Q: What chemical problem does this site on the Enterobacterales CdiI immunity protein domain-containing protein pose?

A: Its helices and loops mix aromatic rings with acidic side chains, so an antibody must cover greasy surface while leaving polar groups hydrogen-bonded. Every structure and effect here is predicted, and none is measured.

Q: These are the starting sequences.

Target: MKKYKTIKMFLTTFFGTDADAYGETYSEIVDTATGLVTGLKDDLSDEVCEFLHEYPDNESATLYLNKLTDGQIGDVSFLHPSPVEFLQWLSSYLKQKRDNHHS

Antibody Fv: VH: QVQLVQSGAEVKKPGESVKVSCKASGYTFTSYAIHWVRQAPGQGLEWMGWIAPGSGRTQYNEKFKGRVTITADKSTSTAYMELSSLRSEDTAVYYCARNERLLGYWGQGTTVTVSS VL: DIQMTQSPSSLSASVGDRVTITCKASQNVDNFLAWYQQKPGKAPKLLISSASGLQSGVPSRFSGSGSGTDFTLTISSLQPEDFATYFCQQLEFRHSTFGQGTKVEIK

Predicted structure:
């Protein structure tokens, strides 16, 4: 799959069974990831926005993300409150971080 | 419509194990995590863990470390919670719940009584 | 682990009163917080998700606010059916914690 490579890398690198090495909360993990991977904040923000437009419902989003991650983190239903709501939060959080950096 | 139907009440002695079932219907079982939450008489809610049924990936509350096992059977759309080495303080109602905007769908509860 | 502290533990109120229940997290949980209502002998009912998102079928007199560490559930005009115990919950992928509950009783 060629589409959504940044989402794939982000989820498989930071949300596997060792995710607690990167933080205790979602925002801590995201802050760690964006600090470790140059350009992740912008690339991930853009991809999440596009993904949510294409897959706005949890069932289709879950199916696609499971295929995208190819079982490397198990099924993505562990993302709370749901995969779509997690990505919606992530989109807003990354946009806030980008705006704060450019102010 | 989403339903979670749990197995019936159990009476156990200290040191035994209990396995509670939660049969899911009305949705794609592998698309949503199943959580287990218990409530002792007159007490608050206590999160025990979750399972992602598609993979079997689990996360447990450290309090129950080594005593709780959560499993799922995709062919029957059923999640299970097994609690071993039971103590009297494990007397509680045990709930399964499905996430969607957090825990929006709950089973009816399974009363487990541990007494000598 | 993240601890959730609710206050008050109980309160007495009359029908029509404005009721406010607070929940404080030991560290930042962003908006990953839910509010539940529970009546005796029944499973909890989800009222609010994502700190302020009112669930379908929940009366508009219920509202949630806050982010980060400090959260509030408000019942703008208490009704007879609202006498219950209320719980907050934070939920992240590794662990979840409920507040100890707030019992709302008739005065």
């Amino acid at each position: 799959m060629k589409k959504y490579k940044t989402i794939k890398m982000f989820l498989t690198t930071f949300f596997g069974t060792d995710a607690d090495a990167y933080g205790e909360t979602y925002s801590e993990i995201v802050d760690t990831a964006t600090g470790l991977v140059t350009g992740l904040k912008d690339d991930l923000s853009d991809e999440v926005c596009e993904f949510l437009h294409e897959y706005p419902d949890n069932e289709s989003a879950t199916l696609y993300l499971n295929k995208l991650t190819d079982g490397q983190i198990g099924d993505v239903s562990f993302l709370h409150p749901s995969p779509v709501e997690f990505l919606q939060w992530l989109s807003s959080y990354l946009k806030q971080k980008r705006d704060n950096h450019h102010s | 419509q989403v339903q979670l139907v749990q197995s019936g009440a159990e009476v156990k002695k200290p040191g035994e194990s209990v396995k509670v079932s939660c049969k899911a219907s009305g949705y794609t079982f592998t698309s949503y995590a199943i959580h287990w939450v218990r409530q002792a008489p007159g007490q608050g809610l206590e999160w025990m863990g979750w399972i992602a049924p598609g993979s079997g990936r689990t996360q447990y509350n450290e309090k129950f470390k080594g005593r709780v096992t959560i499993t799922a059977d995709k062919s029957t759309s059923t999640a299970y919670m097994e609690l071993s080495s039971l103590r009297s303080e494990d007397t509680a109602v045990y709930y399964c719940a499905r996430n969607e905007r957090l825990l929006g769908y709950w089973g009816q509860g399974t009363t487990v009584t541990v007494s000598s | 682990d993240i601890q959730m502290t609710q206050s008050p533990s109980s309160l007495s109120a009359s029908v029509g009163d404005r009721v406010t229940i607070t929940c404080k997290a030991s560290q930042n949980v962003d908006n990953f917080l839910a509010w539940y209502q529970q009546k005796p002998g029944k499973a909890p009912k989800l009222l609010i998700s994502s700190a302020s998102g009112l669930q379908s079928g929940v009366p508009s007199r219920f509202s949630g606010s806050g982010s980060g560490t400090d959260f509030t559930l408000t019942i703008s005009s208490l009704q007879p059916e609202d006498f219950a115990t209320y719980f907050c919950q934070q939920l992240e992928f590794r662990h979840s914690t409920f507040g100890q509950g707030t019992k709302v009783e008739i005065k």

How are residues identified?

A: Numbering is sequential along each chain. Antibody residues carry VH or VL; all others belong to the target. Each trial is compared with the parent, the best design so far.

Q: What does VH A33Q+N99H do?

A: Predicted affinity falls. In the parent, VH Ala33 in CDR-H1 grazes Ser77 and His80, while VH Asn99 in CDR-H3 rests against His80 and hydrogen-bonds to the Pro81 backbone. The variant has no reliable pose. Both replacements are larger and may crowd His80, but their effects cannot be separated.

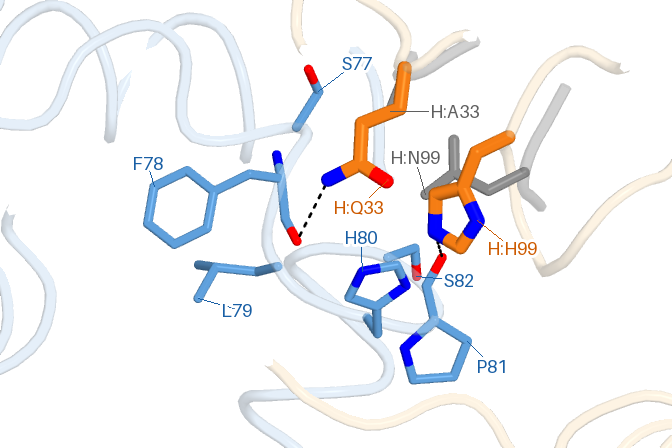
VH A33Q+N99H near His80 and Pro81, with old side chains gray, new ones orange and target residues blue. Dashes in these pictures mark polar contacts in a single prediction; the description keeps to bonds found in a majority of the models.

Q: And VH A33L alone?

A: It is predicted to bind far worse. The light contact of VH Ala33 with Ser77 and His80 gives way to an uncertain pose, suggesting too little room for leucine.

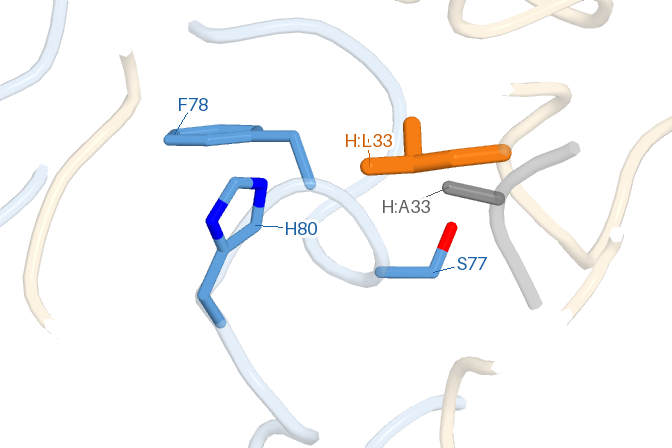
VH A33L beside Ser77, Phe78 and His80.

Q: How does VH S31Q with VL F93V fare?

A: The pair is computed to be strongly unfavorable. VH Ser31 in CDR-H1 only brushes Glu59, Thr62 and Ser77, whereas VL Phe93 in CDR-L3 covers Phe15, Ala19, Tyr26, Ile29 and Phe78. Valine may underfill that hydrophobic patch, though with paired substitutions and no dependable pose, this is conjecture.

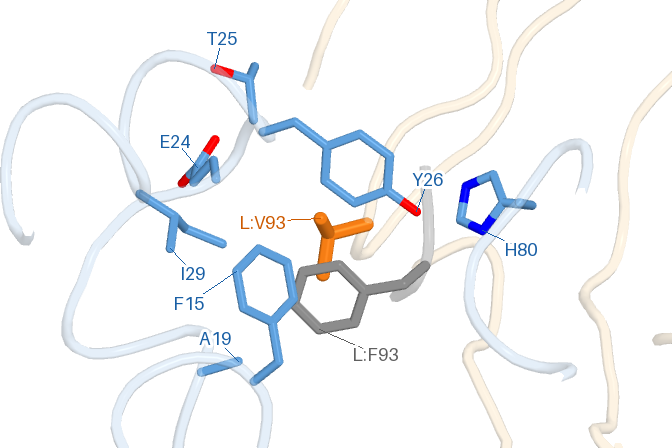
VL F93V among Phe15, Ala19, Tyr26 and Ile29.

Q: What about VH N99S?

A: Predicted affinity rises, and this becomes the parent. VH Ser99 only skims His80 and Pro81, giving up asparagine's packing and backbone hydrogen bond. The contacts do not explain the gain; perhaps a smaller residue relieves crowding.

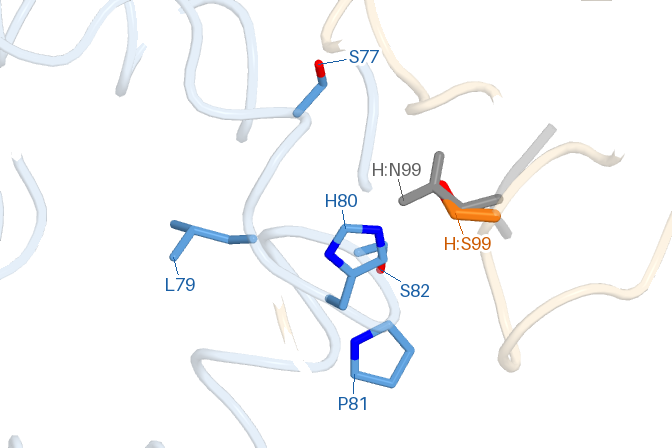
VH N99S beside His80, Pro81 and Ser82.

Q: What happens with VL F32Y?

A: It is predicted to be very harmful. VL Phe32 in CDR-L1 nestles against Tyr26, Pro81 and Trp89, and the tyrosine variant cannot be placed confidently. The added hydroxyl may lack space or a polar partner among those rings.

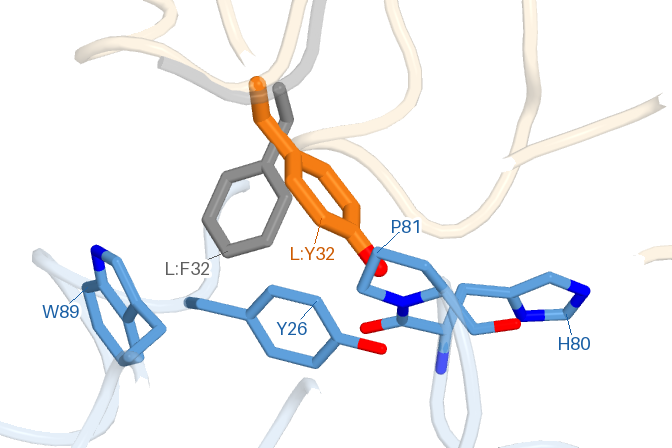
VL F32Y, laid onto the parent's pose, with Tyr26, Pro81 and Trp89.

Q: And VH R57F with VL Q27N?

A: Predicted affinity falls sharply. VH Arg57 in CDR-H2 hydrogen-bonds to the backbones of Phe15, Gly16 and Ile73 and lies against Phe78; VL Gln27 in CDR-L1 hydrogen-bonds to Glu24. No convincing pose emerges. Phenylalanine cannot donate arginine's bonds, and asparagine has less reach than glutamine, so either could be responsible.

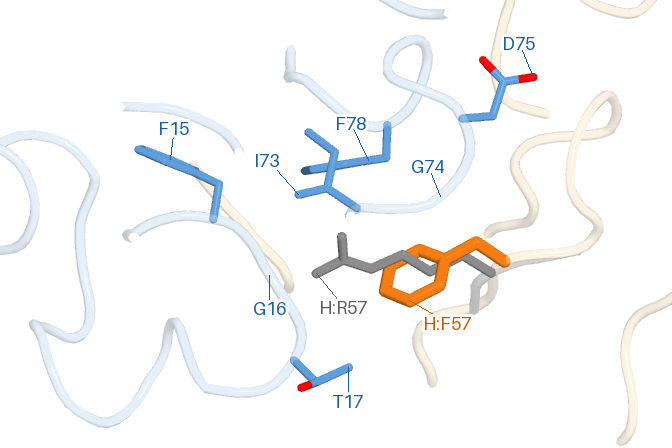
VH R57F near Phe15, Gly16, Ile73 and Phe78.

Q: What comes of VH L102F with VL E92Q?

A: This design is predicted to bind far better and becomes the parent. In CDR-H3, VH Phe102 packs against Pro81, which leucine hardly reaches. In CDR-L3, VL Gln92 keeps glutamate's contact with Thr25 and adds a hydrogen bond to the Tyr26 backbone, although VL Arg94 loses hold of Gly23 and Glu24. Ring packing on proline and less negative charge near an acidic surface could both contribute.

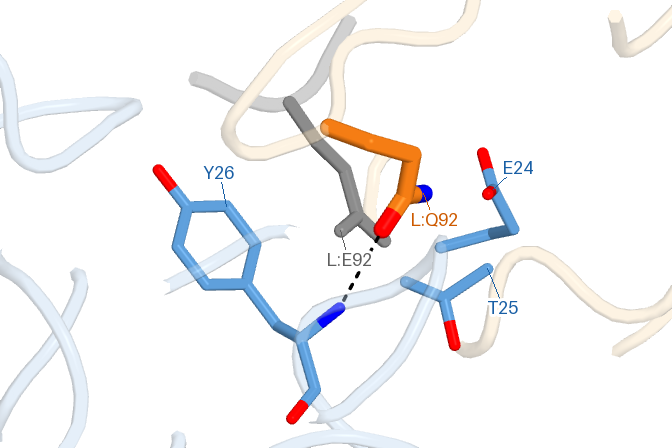
VL E92Q beside Glu24, Thr25 and Tyr26.

Q: How about VH A52E+R101K?

A: The combination is computed to be highly unfavorable. VH Ala52 in CDR-H2 sits against Phe78, and VH Arg101 in CDR-H3 engages Glu85 through packing, a salt bridge and a backbone hydrogen bond. The variant's pose is unresolved. Lysine preserves the charge, whereas glutamate brings an acid to a nonpolar contact, making it the likelier cause.

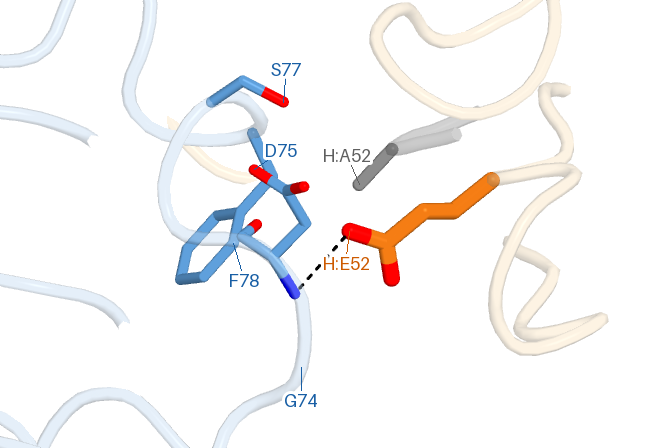
VH A52E near Asp75, Ser77 and Phe78.

Q: What does VL L91T+F93V do?

A: Predicted affinity falls. VL Thr91 in CDR-L3 meets His80 as leucine does, but VL Val93 retains only Tyr26 and Phe78, losing Phe15, Ala19 and Ile29. VH His35 and VH Trp50 also let go of His80. New contacts elsewhere, including VH Phe102 with His80, apparently fail to offset these losses.

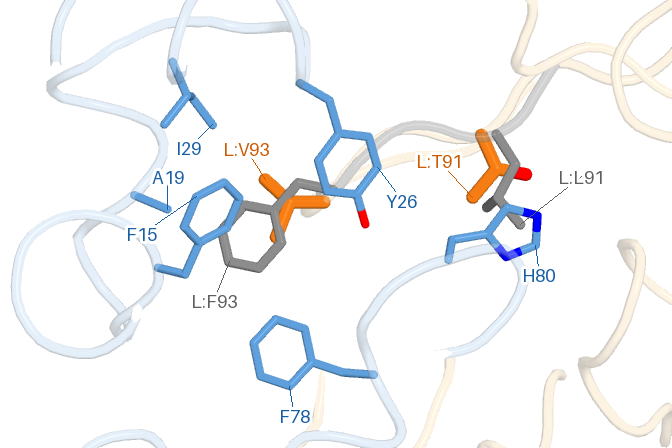
VL L91T+F93V with Phe15, Tyr26, Phe78 and His80.

Q: And VH S31R?

A: It is predicted to bind worse. VH Arg31 trades serine's contact with Thr62 for packing against Glu59 and Leu63, plus a salt bridge to Glu59. Meanwhile VH Thr28 and VH Tyr32 lose Glu59, and VH Ser55 loses a hydrogen bond to the Asp75 backbone. The new bridge seems to cost more than it supplies.

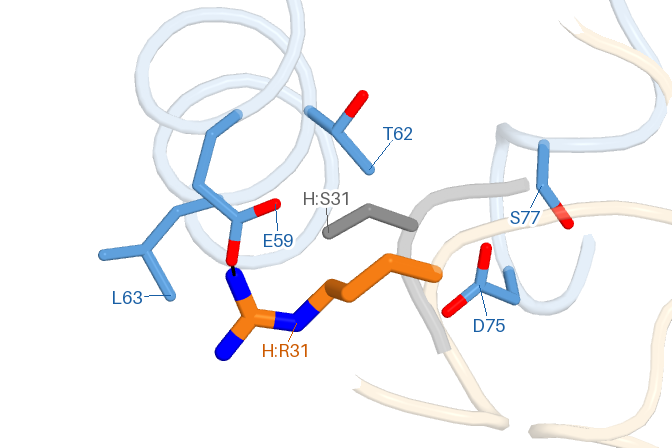
VH S31R near Glu59, Thr62 and Leu63.

Q: What about VH S99G+R101T?

A: Together they are predicted to be harmful. VH Gly99 still grazes Pro81 but no longer His80. VH Thr101 keeps packing against Glu85, without arginine's salt bridge or backbone hydrogen bond, while VH Tyr32 gains contact with Asn58. Lost charge pairing or a more flexible loop could account for the result.

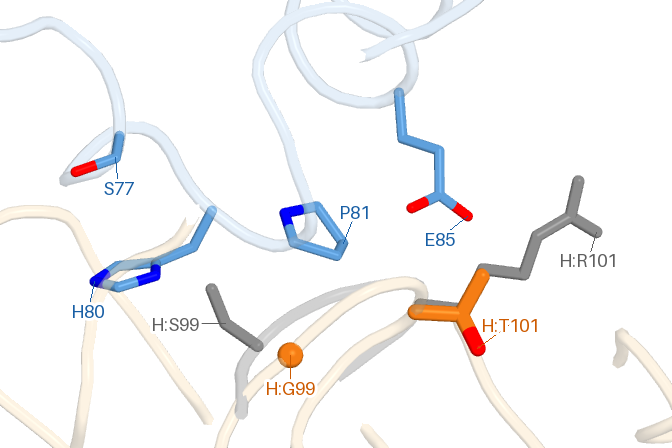
VH S99G+R101T beside His80, Pro81 and Glu85.

Q: How does VH S99R with VL F32L fare?

A: Predicted affinity falls steeply. No trustworthy pose is found. Arginine may overfill the space VH Ser99 occupies by His80 and Pro81, and leucine lacks the flat ring that VL Phe32 presents to Tyr26, Pro81 and Trp89.

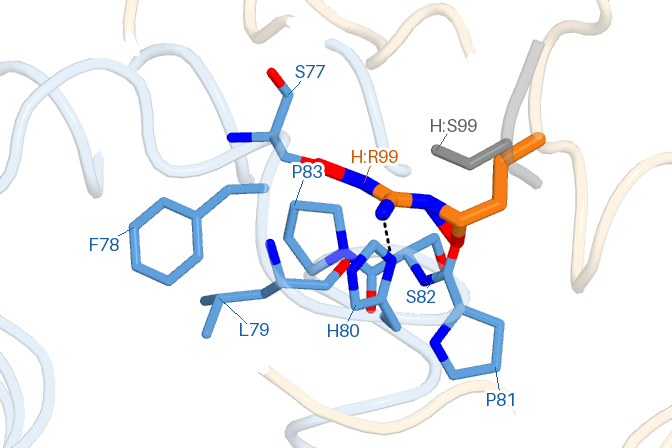
VH S99R near His80, Pro81 and Ser82.

Q: And VH Y32R with VL F32T?

A: That variant is predicted to bind much worse. VH Tyr32 in CDR-H1 packs against and hydrogen-bonds to Glu59, while VL Phe32 contacts Tyr26, Pro81 and Trp89. Removing both rings plausibly costs packing, but the pose is too uncertain to apportion blame.

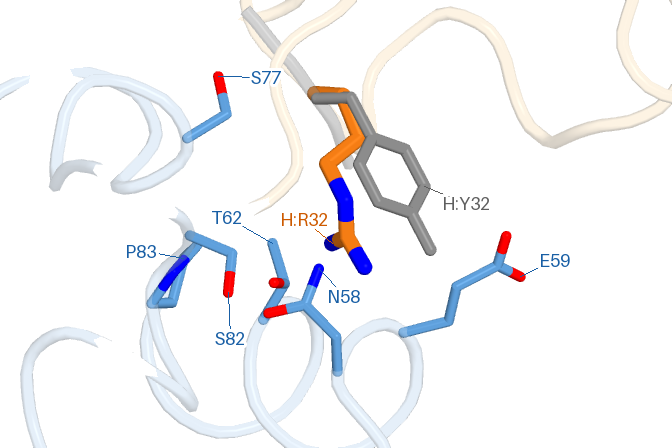
VH Y32R, laid onto the parent's pose, with Asn58, Glu59 and Thr62.

Q: What happens with VH A33S and VL F93I?

A: The pair is computed to be favorable and is carried forward. VH Ser33 hydrogen-bonds to His80, which alanine merely brushes. VL Ile93 gives up Ala19 and Ile29 but holds Tyr26, Phe78 and Phe15, the last of which valine misses. VH Arg57 gains packing with Gly16 and Thr17. A compact hydroxyl probably suits His80, though neither substitution is tested alone.

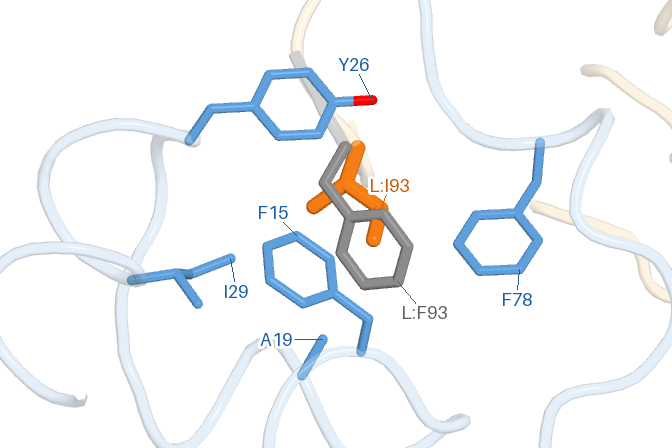
VL F93I among Phe15, Tyr26 and Phe78.

Q: What does VH S31N+R101K do?

A: Predicted affinity rises, giving a new parent. VH Asn31 packs against Thr62, which serine only grazes in the previous parent. VH Lys101 still lies against Glu85 but loses arginine's backbone hydrogen bond, and VH Arg57 stops packing on Gly16. VH Ser99 now hydrogen-bonds to the Pro81 backbone, and the VH Glu100 backbone to Ser82, so CDR-H3 may settle better. Lysine's presence here also points toward VH Glu52 as the earlier problem.

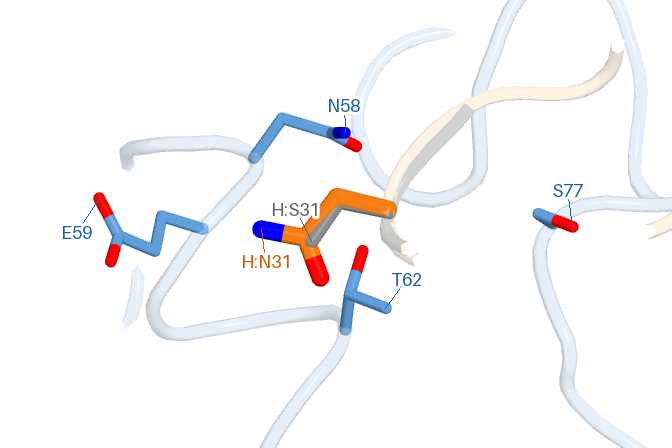
VH S31N near Asn58, Glu59 and Thr62.

Q: Which design is best overall?

A: The last one, combining VH S31N+A33S+N99S+R101K+L102F with VL E92Q+F93I. It is predicted to bind far better than the start, with a confidently modelled interface.

Final sequences: VH: QVQLVQSGAEVKKPGESVKVSCKASGYTFTNYSIHWVRQAPGQGLEWMGWIAPGSGRTQYNEKFKGRVTITADKSTSTAYMELSSLRSEDTAVYYCARSEKFLGYWGQGTTVTVSS VL: DIQMTQSPSSLSASVGDRVTITCKASQNVDNFLAWYQQKPGKAPKLLISSASGLQSGVPSRFSGSGSGTDFTLTISSLQPEDFATYFCQQLQIRHSTFGQGTKVEIK

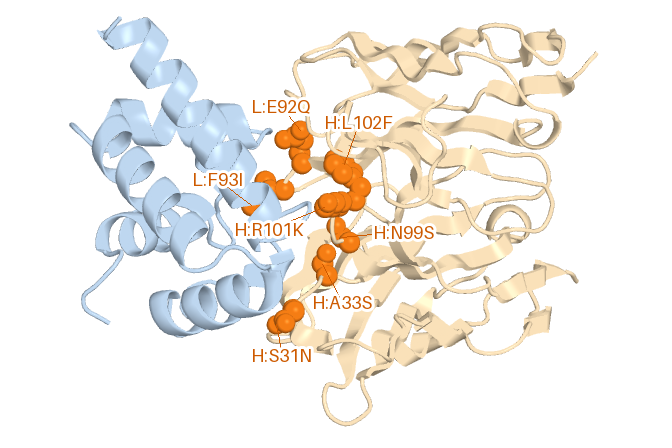
The final complex, with the target pale blue, the antibody pale orange and substituted side chains as orange spheres.

Q: What does this target want from a binder?

A: The predictions favor small polar residues at VH positions 33 and 99, beside His80 and Pro81, with VH His35, VH Trp50 and VL Leu91 also surrounding His80. They favor hydrophobic cover from VL Phe32 against Tyr26, Pro81 and Trp89, VH Phe102 on Pro81, and isoleucine or phenylalanine at VL position 93 against Phe15, Tyr26 and Phe78.

Polar anchors complete the modelled interface: VH Arg57 bonds to target backbone, VH Gly54 and VH Ser55 to Asp75, and neutral VL Gln92 to the Tyr26 backbone. A basic residue at VH position 101 faces Glu85.

The predictions disfavor leucine at VH position 33, tyrosine at VL position 32, and arginine at VH position 31 despite its salt bridge. Less certainly, because the evidence comes from paired substitutions, they argue against bulk at VH position 99, an acid at VH position 52, valine at VL position 93, and removing VH Arg57 or the ring of VL Phe32.